# A nanobody against a clostridial bS18 acetyltransferase

The target was [ribosomal protein bS18]-alanine N-acetyltransferase from Clostridium.

Target sequence: MNVHVSIMDENDIDDVLEISNLSFSSPWSRLSYEQELNNTLAKYFVAKIDNKVVGFIGTWIIVDESHITNVAVHPNYRKLGIGSKLIESMLSYCNEKNCTAYTLEVRESNKAAISVYEKHGFIIDGIRKEYYQDNKENALLMWLRIN

Starting nanobody, numbered sequentially rather than by an antibody scheme: QVQLVESGGGLVQAGGSLRLSCAASGRFISLYTLGWYRQAPGKQRELVAAIDHFGEADYGDFVKGRFTISRGNAKNTVYLQMNSLSVEDTAVYYCAATPSFGPDPNPASEGFWDYWGQGTQVTVSS

Predicted starting complex, target first:
């Protein structure tokens, strides 16, 4: 099983929308992802198996900080290390662009994602109370800082 | 560094209209979600409206179509058009901003927002 990570383009949007609709309770529209592809501060990556997108990660690069906007892996492809490969590719890209800090929000209950982020050096640094609309769950605010 | 400066508050008769403005400064402010909260005396702050960098808006339930949030072309100014005002709309109105963005956010949660203005008073007389 060969997982390839590449920069997202317009041909990936249909697959990304499918994963987004399966992963988020208030998913972004097609127009939103189209706008993100044209946003010069945004960078999106897709993971593919046999030319099918099975996961994606997006970030905004603001000076030397990467602000991760969303991360999702197709439910049928979870627990295959795809999330880690997406994170690694995003970190490698942004580090070459002189990013020294990375931040994200994650559901407090999402222990699997938190564990993946911790293995990559993210540290819990705060809580955003009732951050998620569907169940008013807290978000953990996580940071990775590179010297 | 984000700074938010509200203007346009004042005294207005019930049934009247008022337009609030917030000048938002900061590098990359165009990517931020901007919003309005209000706080009446003795009450908790509550969401009035939020608008993200895509231009999609959320409103507090009490708004009931009376208020409209909009964003200037340069995306560094946010407006709140308030129509059909009643005495219950008397409050200090705060501009707020956050770079935090992703699917499933809750703009009605104060924890969503990183930056707050000092507020502008709106007083509705009967």
């Amino acid at each position: 099983m060969n997982v390839h990570v590449s920069i997202m383009d317009e041909n990936d949007i249909d697959d990304v929308l499918e994963i987004s609709n399966l992963s988020f309770s208030s998913p972004w529209s097609r127009l939103s992802y189209e706008q993100e592809l044209n946003n010069t501060l945004a960078k999106y990556f897709v993971a593919k198996i046999d030319n099918k997108v099975v996961g994606f990660i997006g970030t905004w690069i603001i000076v030397d900080e990467s602000h991760i906007t969303n991360v999702a892996v197709h439910p049928n492809y979870r627990k295959l290390g795809i999330g880690s490969k997406l994170i690694e590719s995003m970190l490698s890209y942004c580090n070459e662009k002189n990013c020294t800090a990375y931040t994200l929000e994650v559901r407090e209950s999402n222990k699997a994602a938190i564990s993946v982020y911790e293995k990559h050096g993210f540290i819990i640094d705060g809580i955003r109370k009732e951050y998620y609309q569907d169940n008013k769950e807290n978000a953990l605010l996580m940071w990775l800082r590179i010297n | 560094q984000v700074q938010l400066v509200e203007s346009g508050g004042g005294l207005v008769q019930a049934g009247g209209s008022l337009r609030l403005s917030c000048a938002a400064s900061g590098r990359f402010i165009s990517l931020y979600t901007l919003g309005w909260y209000r706080q009446a005396p003795g009450k908790q702050r509550e969401l009035v409206a939020a608008i993200d960098h895509f231009g999609e808006a959320d409103y507090g339930d009490f708004v009931k179509g009376r208020f409209t949030i909009s964003r200037g072309n340069a995306k560094n100014t946010v407006y709140l058009q308030m129509n059909s005002l009643s005495v219950e709309d008397t409050a200090v109105y705060y501009c707020a901003a956050t770079p935090s963005f992703g699917p499933d956010p809750n703009p009605a949660s104060e924890g969503f927002w990183d930056y707050w203005g000092q507020g502008t008073q709106v007083t509705v007389s009967s």

All structures described here, and all gains, losses and ties in binding, were computed rather than measured.

## CDR3 and the target's arginines

In the first trial, asparagine in place of Asp114 was predicted to make the nanobody a poorer binder. This CDR3 aspartate had formed a salt bridge with the target's Arg128, whereas the neutral amide offered only a hydrogen bond. The binder's Asn106 also stopped packing against target Tyr131. The charge probably mattered, and the starting sequence remained the working design, on which the next variant was built.

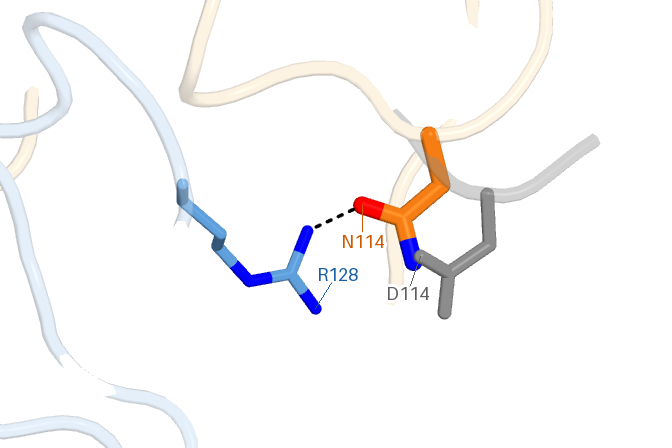
Asparagine (orange) in place of Asp114 (gray), beside the target's Arg128 (blue). In every panel, a dashed line is a polar contact in that particular model; the text counts only contacts that most of the models share.

Glutamate in place of Asp104, also in CDR3, probably cost affinity, according to the prediction. The aspartate had paired with target Arg107 and hydrogen-bonded to the backbones of Ser25, Ser26 and Gln133. Glutamate kept the salt bridge but lost the bonds to Ser26 and Gln133, and it came close to the like charge of target Asp134. The site appeared sensitive to side-chain length even when charge was preserved.

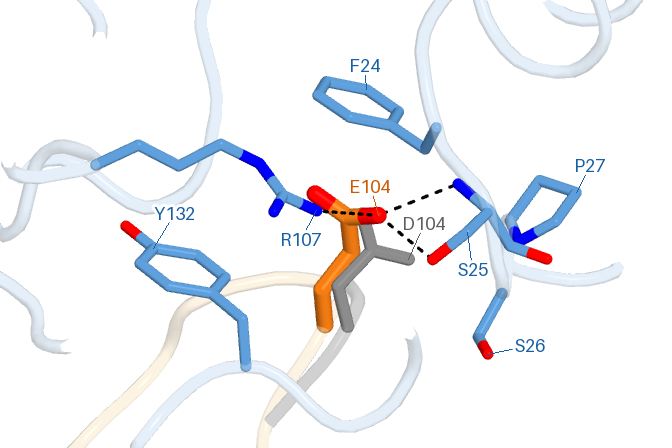
Glutamate in place of Asp104, with target Phe24, Ser25, Ser26, Arg107 and Tyr132.

Methionine in place of Leu31, together with glutamine in place of Asp104, rendered the modelled binder less potent. In CDR1, methionine lay against target Leu41 and Trp60 as leucine had. Glutamine touched target Phe24 and Tyr132 but retained neither the aspartate's hydrogen bonds nor its salt bridge. The contacts pointed to position 104, although neither substitution was tested alone.

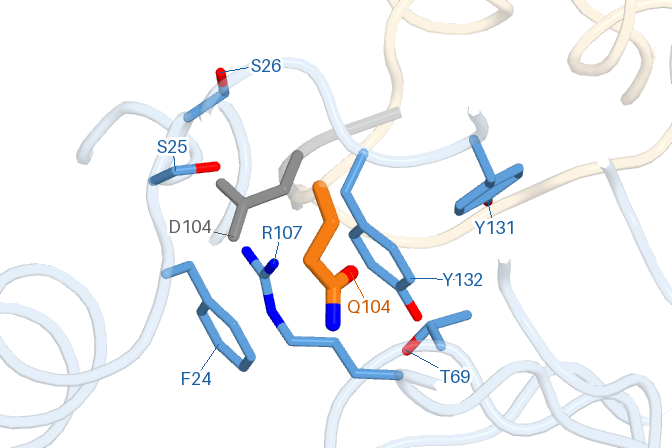
Glutamine in place of Asp104, with target Phe24, Ser25, Ser26, Arg107 and Tyr132.

## Around the target's aromatic side chains

With phenylalanine in place of Pro105, predicted affinity came out about even with the working design. This CDR3 proline had only grazed the target's Tyr131 and Gln133, while the new ring rested against Tyr131. The added aromatic contact brought no evident benefit, and proline was kept.

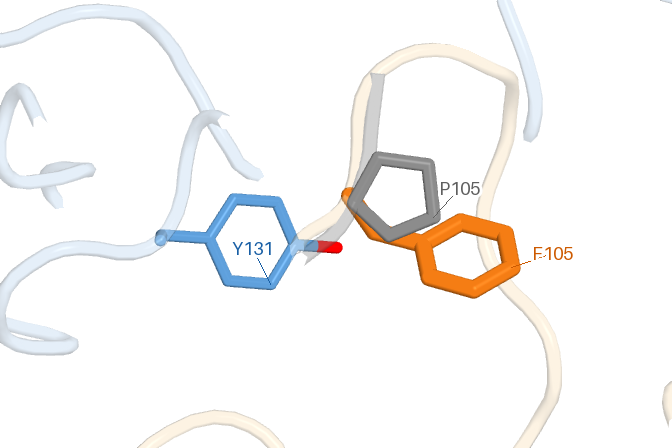
Phenylalanine in place of Pro105, beside target Tyr131.

When glutamine was put in place of Phe54 in CDR2, computed affinity fell. The phenyl ring had spanned target Trp28 and the helical residues Ser32, Gln35 and Glu36. Glutamine hydrogen-bonded to Ser32 but packed against only Ser32 and Gln35. A flexible polar chain seemed a poor exchange for the broad face of a ring.

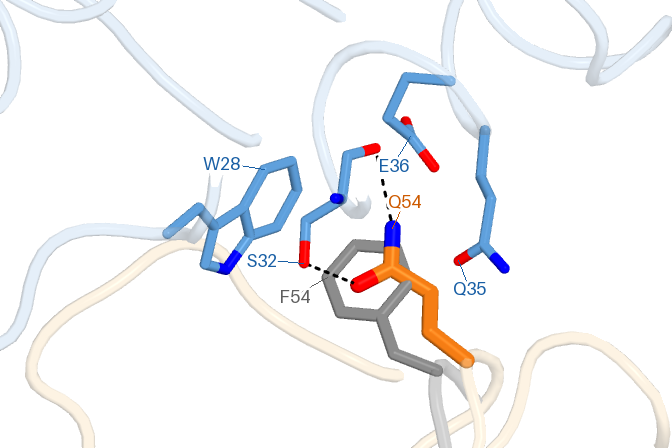
Glutamine in place of Phe54, with target Trp28, Ser32, Gln35 and Glu36.

Isoleucine in place of Leu31 was predicted to leave binding essentially unchanged. It preserved the contacts with target Leu41 and Trp60 and reached Ile62, while the binder's Glu56 gained a hydrogen bond to target Ser29. This hydrophobic patch apparently accepted either isomer, and leucine stayed.

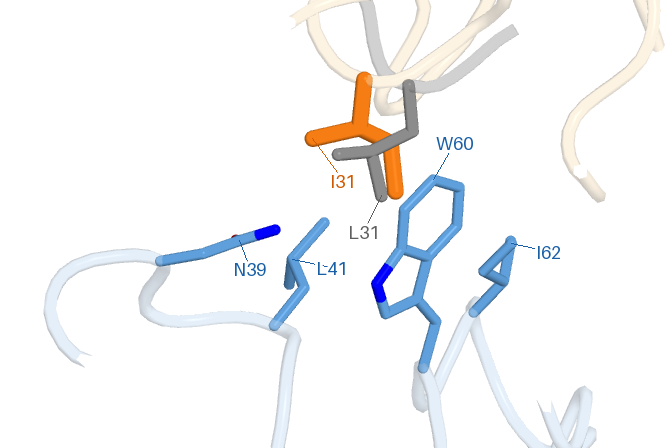
Isoleucine in place of Leu31, with target Asn39, Leu41, Trp60 and Ile62.

For threonine in place of both Pro103 and Asp104, the prediction was a large loss of affinity. Proline had nestled against target Phe24, Trp28 and Asn70, next to the aspartate's polar network. Neither threonine could be placed reliably, so their contacts were unknown. Removing a rigid ring and a charged anchor together may have unsettled CDR3, but their shares could not be separated.

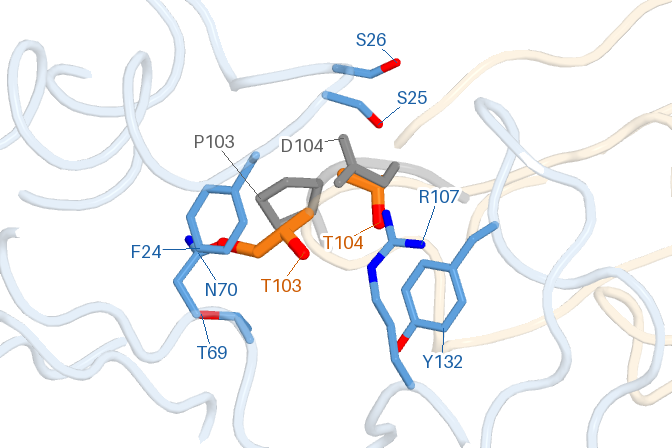
Threonines in place of Pro103 and Asp104, with target Phe24, Ser25, Asn70, Arg107 and Tyr132.

## The strand at His67, the helix and the Tyr131 loop

Arginine in place of Pro99 made the nanobody a more potent binder in the model. This CDR3 proline had made only glancing contact with target Trp60. Arginine extended to the strand residues Ile62 and His67, packing against both and hydrogen-bonding to the histidine. Its reach and polar tip plausibly engaged surface that proline had left unused, and Arg99 entered the working design.

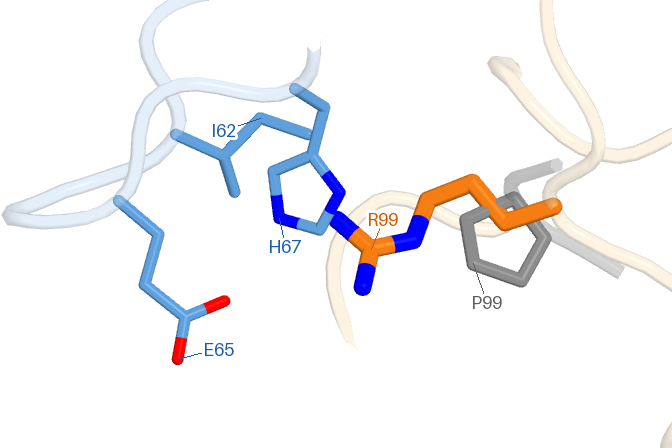
Arginine in place of Pro99, with target Ile62, Glu65 and His67.

Set against this new working design, tyrosine in place of Phe54 came out level in predicted affinity. It added hydrogen bonds to target Glu36 and Asn39 and to the helix backbone, but gave up the contact with Trp28. The binder's Arg99 also lost touch with target Ile62. Gains and losses may have cancelled, and phenylalanine was retained.

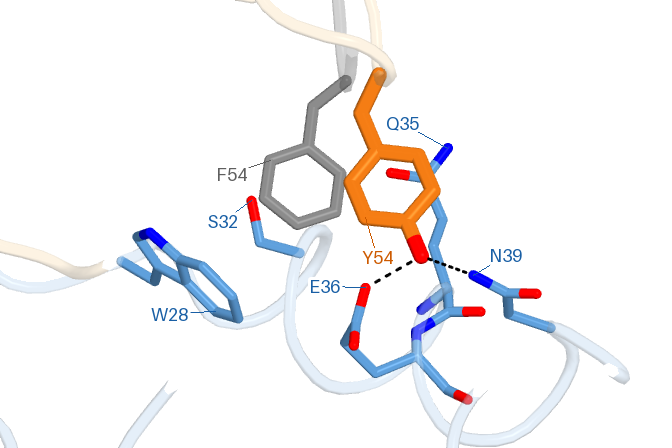
Tyrosine in place of Phe54, with target Trp28, Ser32, Gln35, Glu36 and Asn39.

When tyrosine was put in place of Phe112 in CDR3, computed affinity held. Either ring lay against target Tyr131, although the variant lacked the backbone hydrogen bond from this position to target Arg128. The shared aromatic packing seemed to be what counted, and the substitution was not adopted.

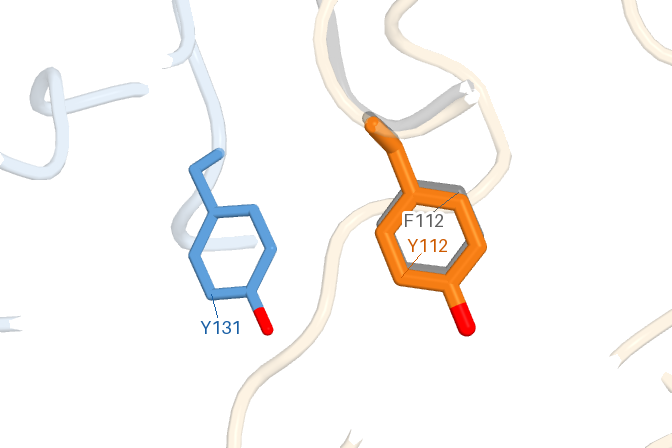
Tyrosine in place of Phe112, beside target Tyr131.

Valine in place of Pro105 was predicted to yield a far better binder. Valine settled against target Tyr131, which proline had merely brushed. Elsewhere, the binder's His53 and Ser100 gained hydrogen bonds to target Glu36 and Glu105, respectively, while its Arg99 left target Ile62 and approached the like charge of Arg128.

Phenylalanine had also reached Tyr131 without benefit, albeit before Arg99 was present, so that contact alone hardly explained the gain. A compact, branched side chain may have seated the loop better. Val105 was carried forward.

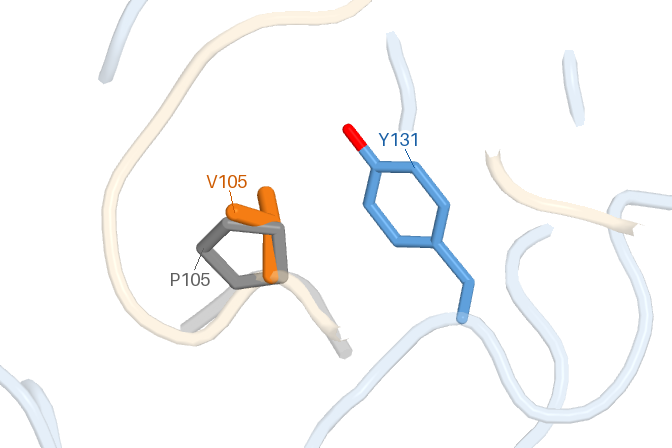
Valine in place of Pro105, beside target Tyr131.

## The surface around Trp28 and Trp60

Isoleucine in place of Glu56, combined with alanine in place of Phe101, gave a predicted gain in affinity. In CDR2, glutamate had skimmed target Ser29 and Ser32, and isoleucine scarcely met Ser32. In CDR3, phenylalanine had contacted target Trp28, Trp60 and Thr69, whereas alanine kept only Trp60. These diminished contacts did not explain the improvement, and neither substitution could be credited alone. Both joined the working design.

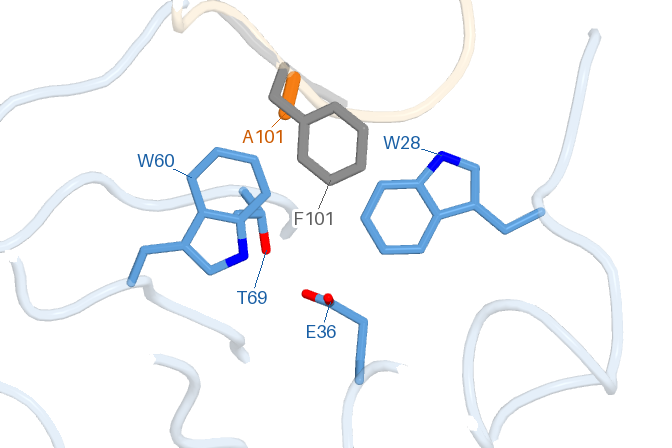
Alanine in place of Phe101, with target Trp28, Glu36, Trp60 and Thr69.

Tryptophan in place of Phe54 rendered the nanobody less potent in the prediction. The indole touched the same target residues, Trp28, Ser32, Gln35 and Glu36, and added a hydrogen bond to Gln35, so no missing contact accounted for the decline. Taken with glutamine and tyrosine, it suggested a site best fitted by a single six-membered ring.

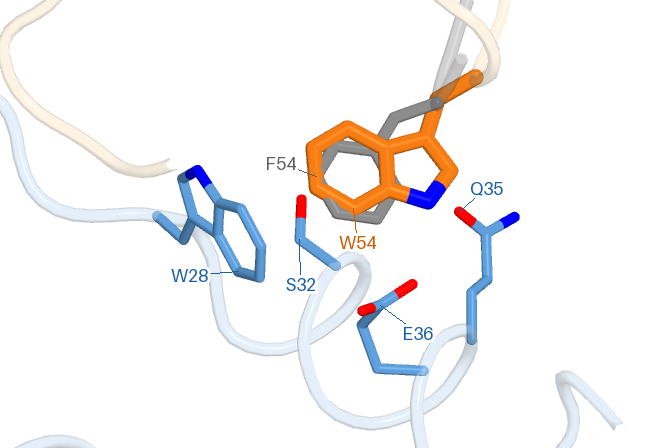
Tryptophan in place of Phe54, with target Trp28, Ser32, Gln35 and Glu36.

With valine in place of Leu31 and tyrosine in place of Val105, modelled affinity came out far behind the working design. The shorter residue at 31 kept target Trp60 but no longer reached Leu41 or Ile62. Tyrosine still met target Tyr131, yet the binder's Ser100 lost its own packing there and its hydrogen bonds to target Glu105 and Arg128. Too little bulk in CDR1, too much in CDR3, or both could have been responsible.

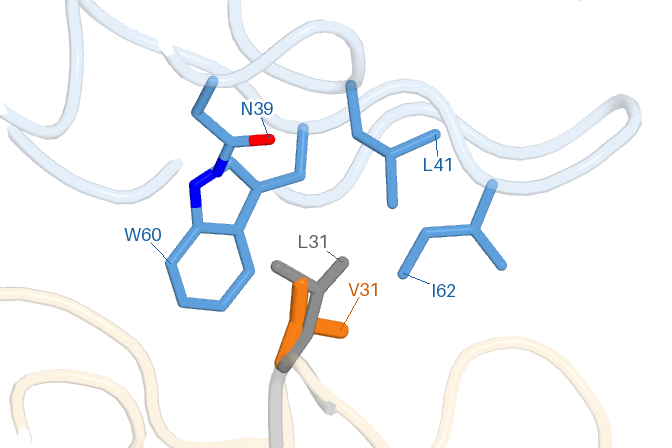
Valine in place of Leu31, with target Asn39, Leu41, Trp60 and Ile62.

## CDR3 against Tyr131 and Phe24

When aspartate was put in place of Phe112, predicted affinity fell steeply. Phenylalanine had leaned on target Tyr131 and bonded through its backbone to Arg128, but aspartate found no lasting partner. The binder's Ser100 again lost target Glu105, Arg128 and Tyr131, touching Trp60 instead. Since tyrosine had been tolerated here, an aromatic ring probably both supplied packing and helped organize the loop.

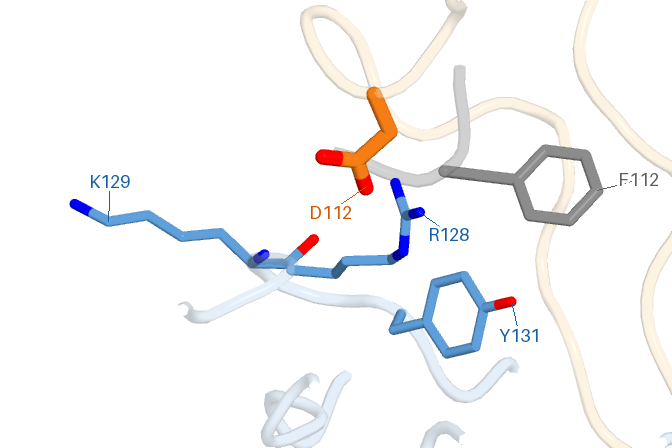
Aspartate in place of Phe112, with target Arg128, Lys129 and Tyr131.

Phenylalanine in place of Pro103 was predicted to leave a weaker binder. It kept the proline's contacts with target Phe24, Trp28 and Asn70 and added Tyr33. However, the binder's Arg99 lost a salt bridge that it had by then formed with target Glu105, and Ser100 traded its hydrogen bond to target Arg128 for one to Tyr131. Proline's hold on the loop's shape may have been worth more than extra surface.

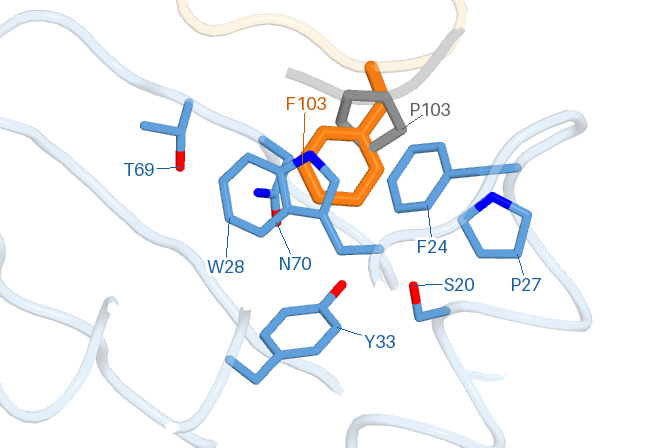
Phenylalanine in place of Pro103, with target Phe24, Trp28, Tyr33 and Asn70.

Arginine in place of Val105 was computed to bring a probable loss of affinity. It maintained the packing against target Tyr131, hydrogen-bonded to that residue and formed a salt bridge with the target's Glu105. Meanwhile, the binder's Arg99 lost its own bridge to that glutamate, moving away from target Arg128 and back against Ile62. The two binder arginines seemed to compete for one partner, and valine was kept.

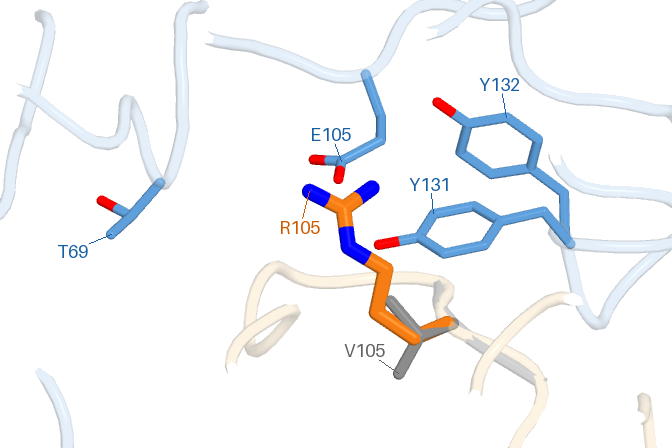
Arginine in place of the binder's Val105, with target Thr69, Glu105, Tyr131 and Tyr132.

## The interface as a whole

The best design of the series differed from the start in carrying Ile56, Arg99, Ala101 and Val105, and it was predicted to bind far better, with a confidently modelled interface.

Final sequence: QVQLVESGGGLVQAGGSLRLSCAASGRFISLYTLGWYRQAPGKQRELVAAIDHFGIADYGDFVKGRFTISRGNAKNTVYLQMNSLSVEDTAVYYCAATRSAGPDVNPASEGFWDYWGQGTQVTVSS

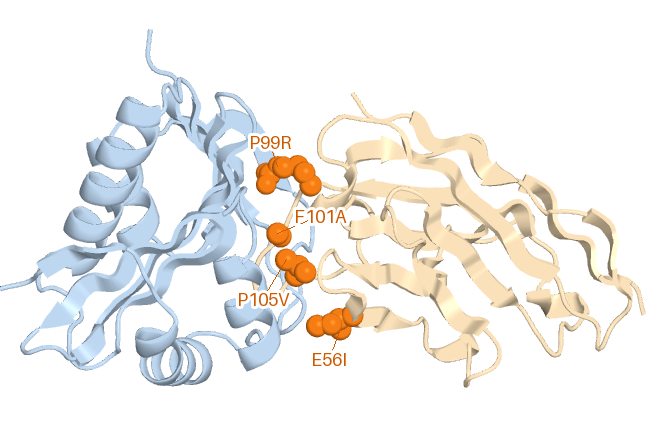
The final complex, with the target pale blue, the binder pale orange and the side chains that differ from the start as orange spheres.

The predictions favored an interface carried mainly by CDR3. Aspartates at binder positions 104 and 114 paired with target Arg107 and Arg128, and an arginine at 99 reached target His67 and Glu105. Proline was preferred at 103, against target Phe24 and Trp28. Target Tyr131 was best served by a compact valine at 105 and an aromatic ring at 112. Outside CDR3, the models favored leucine or isoleucine at 31 for the hydrophobic patch, and phenylalanine or tyrosine at 54 for the helix. Ile56 and Ala101 were supported only as a pair.

The predictions argued against lengthening or otherwise replacing Asp104, neutralizing Asp114, putting an acid at 112 or an arginine at 105, enlarging Pro103, and using glutamine or tryptophan at 54. Additional contacts often brought no predicted benefit, particularly when they came at the expense of bonds already made by the binder's Arg99 and Ser100.